The target was small, acid-soluble spore protein I from Domibacillus, or possibly one domain of it.

Target sequence: MNLRNAIIQNLHGQNENQLSATIQDAVAQGEEKTLPGLGVMFELFWKNSQNDEKQVVLQKMASALQS

The site was largely helical, mixing nonpolar side chains with amides and charged groups. The binder was a 126-residue nanobody, numbered sequentially along its chain rather than by an antibody scheme.

Starting nanobody: QVQLQESGGGLVQAGGSLRLSCAASERLSSRATMGWFRQGPGKEREFAAAISRSSGLTYYADSVKGRFTISRDNDKNTVYLQMNSLKPDDTAVYYCAAAEKFSFTAEEFAEDVKYWGQGTQVTVSS

Modelled complex:
């Protein structure tokens, strides 16, 4: 089973509160091995969002990446 | 040292149910993961189910999905495995496992397991 599908399968059925807690745990963990899971979650957001929703996220990411 | 104590194993007829418990002797990290692995006769130990202490994220091996349910009682430092519709192939020693880290997948969890229980035998007769 590939990593993308395993992560999606494990997340299946989570509601918004559970997804929020999952993201918080993964971000707080801060290890390289949790990055694929966060990446899959970002892909789900990206594929299911409209351009205005994506633009808000891009503005925040660009701001965070400034020195 | 954290110690894990399993209970609830035994002999059951095919189609029956059992509930396993695993109590940790001390509070684990808020981001801890607890779960179950099992080893059947002549087989390698395999992942069965896991749950995150904080988020409640649960995940299961394909072989038990829909029949087993993992749950937790954080106040008691305990996880439970409700096993329904048991089959002879579910016969195994069931080991409680815990990691002091969050995991997205069974493979991540298995790499990070820090504490193992002694195991409890589940035998499913035809």
């Amino acid at each position: 089973m590939n990593l993308r599908n395993a992560i999606i399968q494990n997340l299946h059925g989570q509601n918004e509160n559970q997804l929020s807690a999952t993201i918080q745990d993964a971000v707080a963990q801060g290890e390289e091995k949790t990055l694929p899971g966060l990446g899959v979650m970002f892909e789900l957001f990206w594929k299911n969002s409209q351009n205005d929703e994506k633009q808000v996220v891009l503005q925040k990411m660009a701001s965070a990446l400034q020195s | 040292q954290v110690q894990l104590q399993e209970s609830g194993g035994g002999l059951v007829q095919a189609g029956g149910s059992l509930r396993l418990s695993c109590a940790a002797s001390e509070r684990l990290s808020s981001r801890a993961t607890m779960g179950w692995f099992r080893q059947g006769p002549g087989k390698e130990r395999e992942f069965a189910a896991a749950i995150s202490r904080s988020s409640g994220l649960t995940y299961y091996a394909d072989s038990v999905k829909g029949r087993f349910t993992i749950s937790r009682d954080n106040d008691k430092n305990t996880v439970y495995l409700q096993m329904n519709s048991l089959k002879p192939d579910d016969t195994a020693v069931y080991y409680c496992a815990a990691a002091e880290k969050f995991s997205f997948t069974a493979e991540e969890f298995a790499e990070d397991v820090k504490y193992w229980g002694q195991g409890t035998q589940v035998t499913v007769s035809s």

Binding was never measured, and every structure and outcome here came from a prediction. Each mutant carried one replacement and was compared with the parent, the best design up to that point.

The first mutant had phenylalanine in place of Leu57, a CDR2 residue that lay against the target's Leu11 and Gln14. It was predicted to bind more tightly and became the parent. The ring kept both contacts and added the target's Asn10 and Thr22, so it probably covered this patch more fully. Nearby, the binder's Arg31 gained a salt bridge to the target's Asp25, while Ser54 lost its hydrogen bond to that residue.

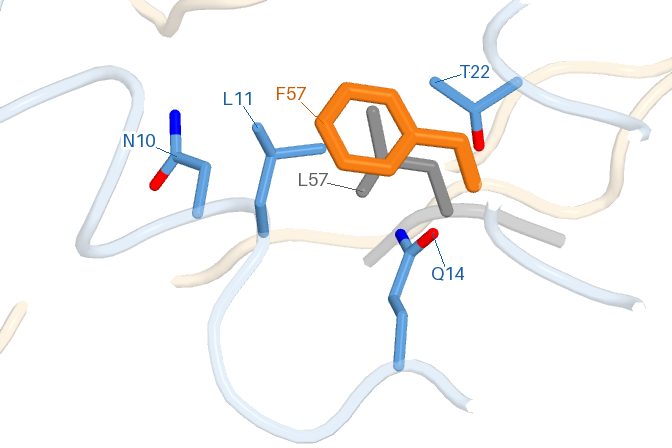
Phenylalanine in place of Leu57 beside the target's Asn10, Leu11, Gln14 and Thr22, with the old side chain gray, the new one orange and target residues blue. Here and below, any dashes link polar atoms that lie close in one sampled model; the text follows the consensus of the predictions, so the two can differ.

Next came arginine in place of Ser55 in CDR2. The serine touched the target's Ala21 and hydrogen-bonded to Asp25 through both side chain and backbone. The mutant ranked far lower. Despite the acid nearby, the arginine found no lasting partner, and the binder's Arg31 lost its salt bridge. A long side chain apparently could not reproduce the serine's close-range bonding.

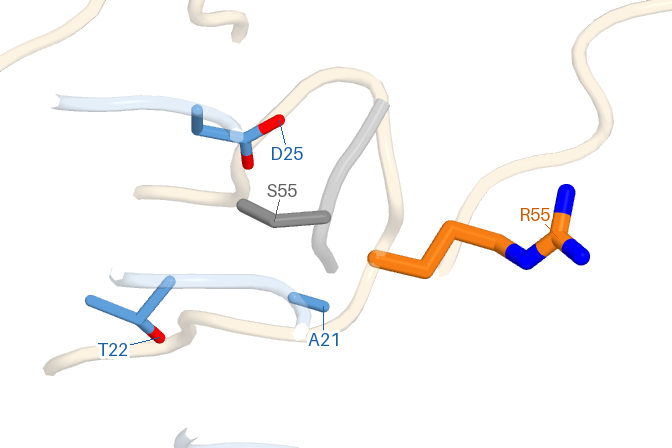
Arginine in place of Ser55, with the target's Ala21, Thr22 and Asp25.

In CDR3, methionine was tried in place of Phe102, which rested on the target's Asp25, Ala26 and Gln29 and made a backbone hydrogen bond to Gln29. The calculation strongly disfavored it. The complex could not be modelled reliably, leaving no new contacts to read, but a flexible chain may have been a poor substitute for a flat, rigid ring.

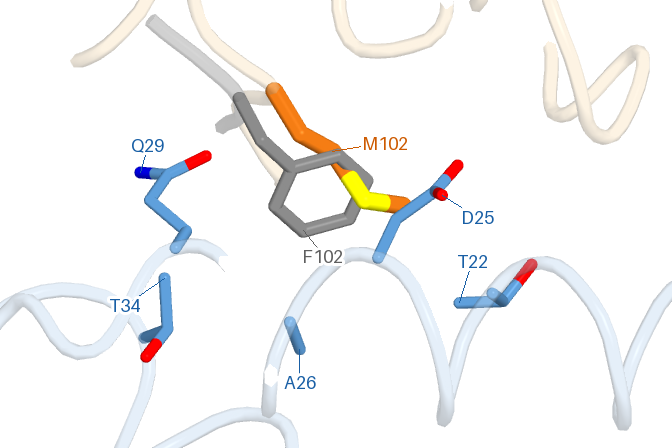
Methionine in place of Phe102, with the target's Thr22, Asp25, Ala26, Gln29 and Thr34.

Serine in place of Tyr59 altered a CDR2 residue that leaned on the target's Asn10. The modelled interaction got weaker. The serine hydrogen-bonded to Asn10, but that seemingly did not repay the loss of the ring, and the binder's Phe57 slipped away from the target's Gln14.

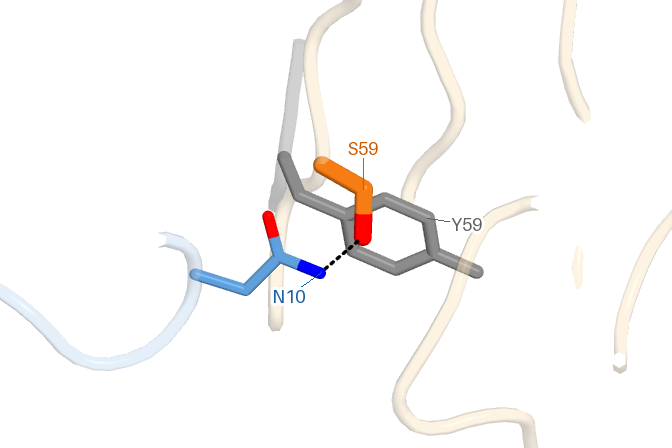
Serine in place of Tyr59, with the target's Asn10.

Another CDR2 mutant had aspartate in place of Ser52, which only grazed the target's Asp25. It was far inferior by the score and gave no dependable pose. Setting one carboxylate beside another was a plausible cause, as was crowding.

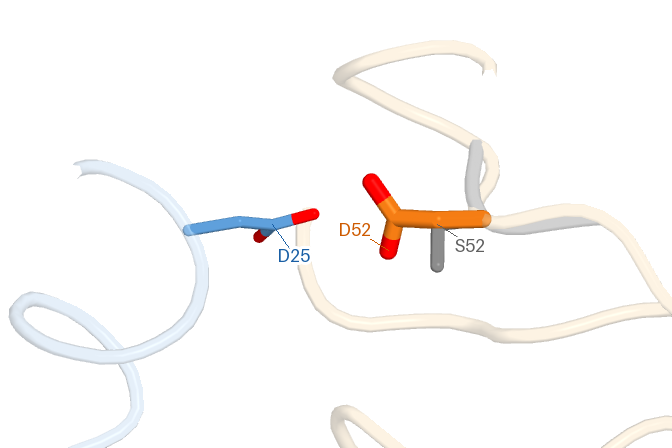
Aspartate in place of Ser52, overlaid on the parent's pose, with the target's Asp25.

Tyrosine in place of Phe102 added a hydroxyl to the ring that sat on the target's Asp25, Ala26 and Gln29. This mutant was predicted to bind much more weakly, and its placement on the target was uncertain. Being aromatic was evidently not enough; perhaps the hydroxyl had neither room nor a partner.

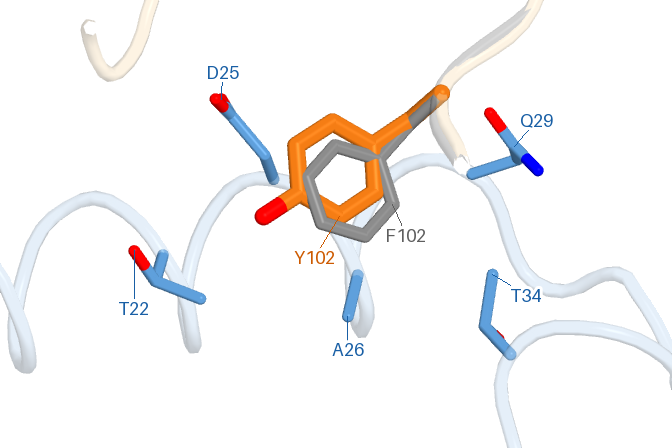
Tyrosine in place of Phe102, with the target's Thr22, Asp25, Ala26, Gln29 and Thr34.

Alanine in place of Tyr59 reduced the side chain lying on the target's Asn10 to a methyl group. It ranked far below the parent. The alanine scarcely reached Asn10, and the binder's Glu111 lost a salt bridge to the target's Lys33. Offering neither a ring nor serine's hydrogen bond, it probably had little to hold the amide with.

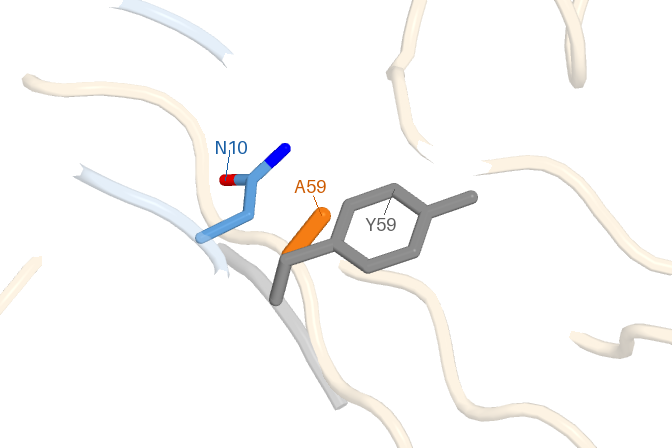
Alanine in place of Tyr59, with the target's Asn10.

In CDR1, tyrosine went in place of Arg31, which lay along the target's Asp25 and Ala28 and paired with the Asp25 charge. The calculation disfavored the change. The tyrosine made no persistent contact, and the bonding to Asp25 shifted from the binder's Ser55 to Ser52 and Ser54. Those new hydrogen bonds apparently did not make up for the missing salt bridge and the displaced serine.

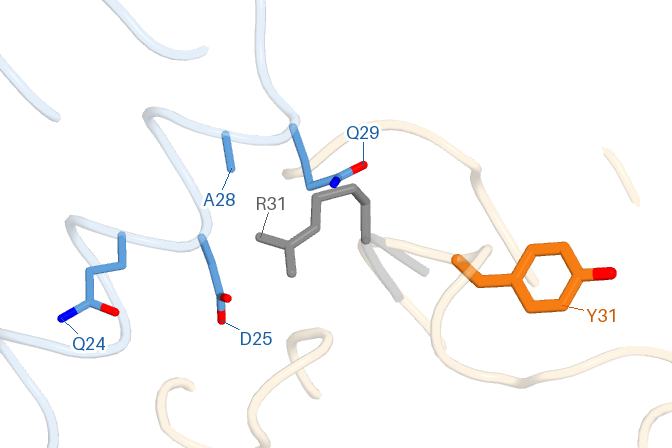
Tyrosine in place of Arg31, with the target's Gln24, Asp25, Ala28 and Gln29.

Leucine was then put in place of Phe104. This CDR3 ring nestled among the target's Ile7, Ala26, Thr34, Gly37 and Met41, while its backbone hydrogen-bonded to Asn10. The modelled interaction got much weaker. Leucine kept the backbone bond but packed only against Gly37, which suggested that it was too small for this mostly nonpolar pocket.

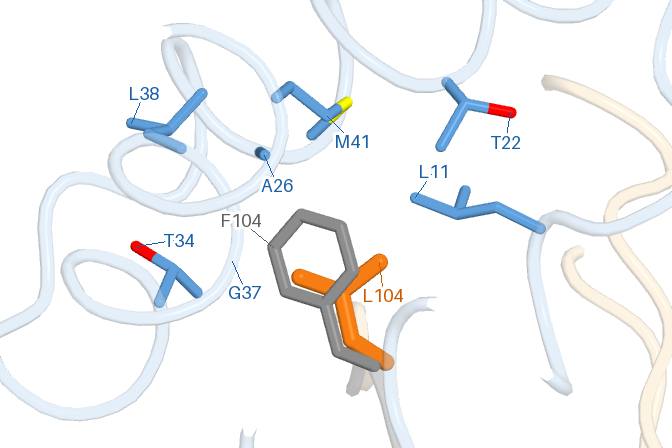
Leucine in place of Phe104, with the target's Leu11, Thr22, Ala26, Thr34, Gly37, Leu38 and Met41.

Glutamine in place of Ser52 put a longer, neutral side chain where the serine brushed the target's Asp25. The mutant ranked much lower, with no trustworthy model of the complex. Since a neutral residue fared as aspartate had, limited space seemed a better common explanation than charge repulsion.

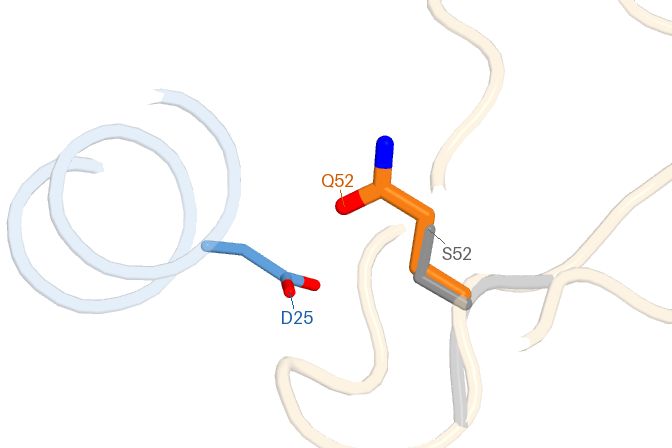
Glutamine in place of Ser52, overlaid on the parent's pose, with the target's Asp25.

Leucine in place of Phe102 set a branched aliphatic group where the ring met the target's Asp25, Ala26 and Gln29. It was far inferior by the score, and no convincing pose emerged. Taken with methionine and tyrosine, this implied a need for phenylalanine's particular shape and nonpolar edge, though no contacts were available to confirm it.

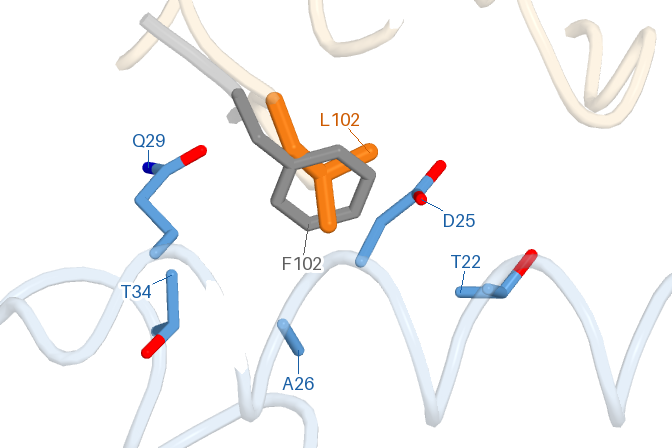
Leucine in place of Phe102, with the target's Thr22, Asp25, Ala26, Gln29 and Thr34.

Back in CDR2, tyrosine was tried in place of Ser54, which by then made only glancing contact with the target's Asp25. The calculation favored it, and it joined Phe57 in the new parent. The tyrosine lay across the target's Ala21, Gln24 and Asp25 and hydrogen-bonded to Gln24. A ring with a polar tip probably suited this partly polar helix face, which the serine had left uncovered.

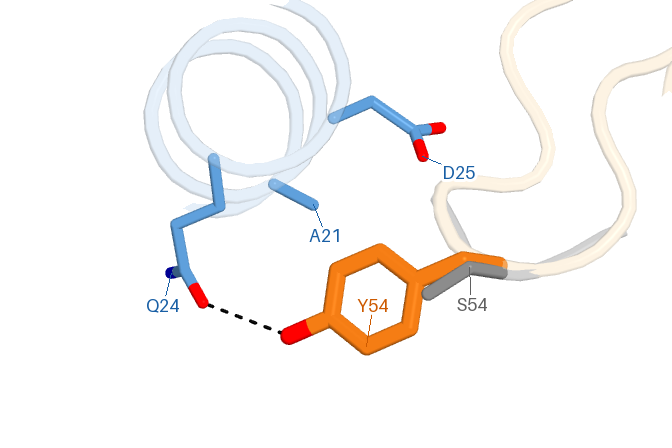
Tyrosine in place of Ser54, with the target's Ala21, Gln24 and Asp25.

Asparagine in place of Tyr59 offered an amide where the ring rested on the target's Asn10. Predicted binding was much weaker. Two amides can pair, but these hardly met, and the binder's framework residue Asp62 lost its hydrogen bond to the target's Gln9. All three smaller residues thus pointed to the value of tyrosine's reach and broad face.

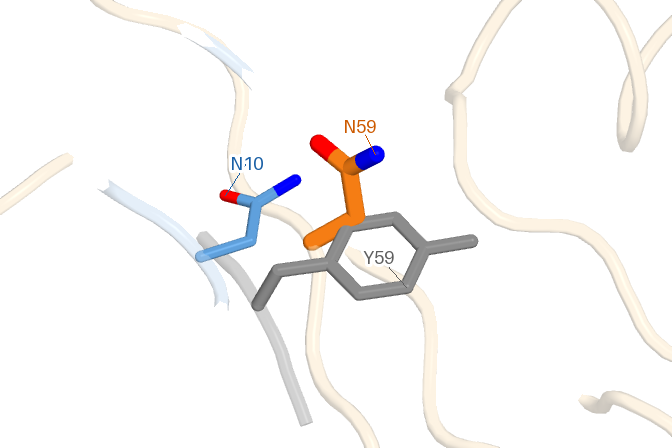
Asparagine in place of Tyr59, with the target's Asn10.

Isoleucine in place of Thr105 changed a CDR3 residue that skimmed the target's Leu3, Ala6, Ile7 and Asn10. The modelled interaction got stronger, and this mutant took over as parent. Isoleucine settled against Ala6 and Ile7. It kept threonine's branched shape while exchanging the hydroxyl for more hydrocarbon, a likely better match for those nonpolar neighbors.

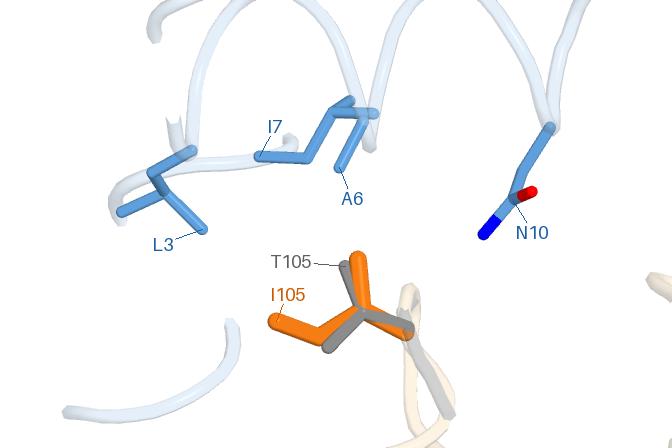
Isoleucine in place of Thr105, with the target's Leu3, Ala6, Ile7 and Asn10.

Glycine in place of Ser55 removed the side chain from a residue that touched the target's Ala21 and bonded twice to Asp25. The mutant ranked far lower. Glycine was left with only marginal contact, and although the binder's Ser52 and Tyr54 picked up hydrogen bonds to Asp25, Arg31 lost its salt bridge and its hold on the target's Ala28. As with arginine, removing this serine seemed to unsettle the whole network around the acid.

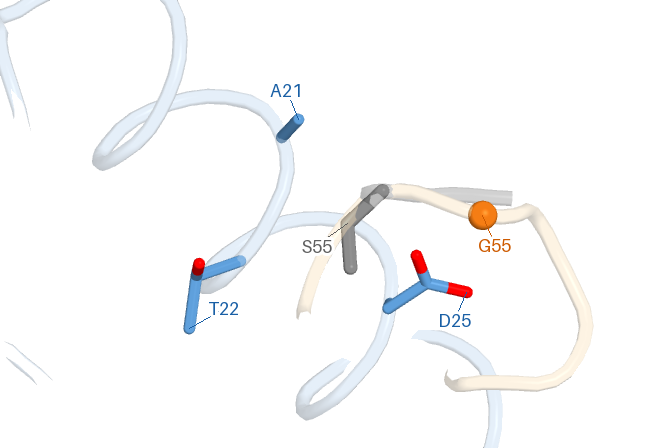
Glycine in place of Ser55, with the target's Ala21, Thr22 and Asp25.

Tryptophan in place of Phe104 enlarged the ring that now contacted the target's Ile7, Thr22, Ala26, Thr34, Gly37 and Met41. It ranked about level with the parent and was not carried forward. The indole kept those contacts and the backbone bond to Asn10, reached the target's Leu11 and Leu38, and hydrogen-bonded to the backbone of Thr34. However, the binder's Glu111 lost its salt bridge to the target's Lys33, and the binder's Lys101 came close to that same positive charge. These changes may have offset the fuller packing.

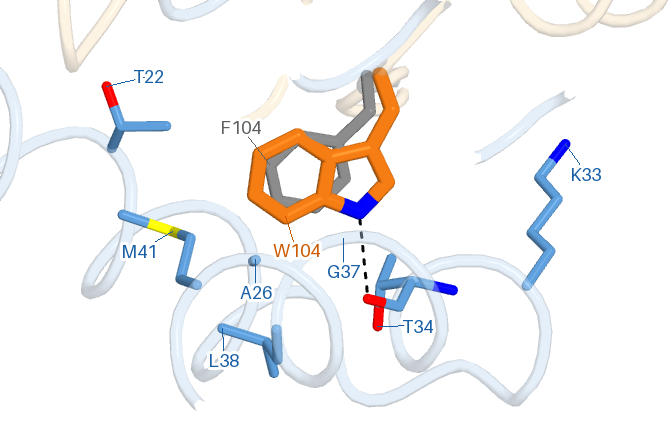
Tryptophan in place of Phe104, with the target's Thr22, Ala26, Lys33, Thr34, Gly37, Leu38 and Met41.

The best design overall combined Tyr54, Phe57 and Ile105. It ranked far above the starting nanobody, and its interface was predicted with confidence.

Final nanobody: QVQLQESGGGLVQAGGSLRLSCAASERLSSRATMGWFRQGPGKEREFAAAISRYSGFTYYADSVKGRFTISRDNDKNTVYLQMNSLKPDDTAVYYCAAAEKFSFIAEEFAEDVKYWGQGTQVTVSS

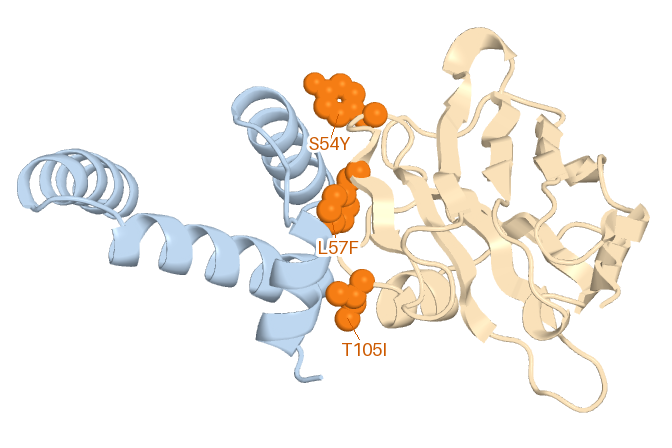
The final complex, with the target pale blue, the binder pale orange and the side chains that differ from the start as orange spheres.

For this target, the predictions favored an aromatic core in CDR3: phenylalanine or tryptophan at binder position 104, in the pocket between the target's Ile7 and Met41, and specifically phenylalanine at 102, over Asp25 and Ala26. The target's Asp25 was best served by the binder's Ser55 and Arg31, with a small serine kept at 52. Around this core, the calculation preferred larger side chains matched to the local surface: Tyr54 against the target's Gln24, Phe57 against Leu11, Tyr59 against Asn10 and Ile105 against Ala6 and Ile7. The final model also paired the binder's Lys101 with the target's Glu31, and its Glu111 and Asp112 with the target's Lys33, though those positions were never varied. The changes to avoid, by these predictions, were shrinking the rings at 59 or 104, replacing Phe102 even with a close relative, enlarging Ser52, and giving up the serine or arginine that held the target's Asp25.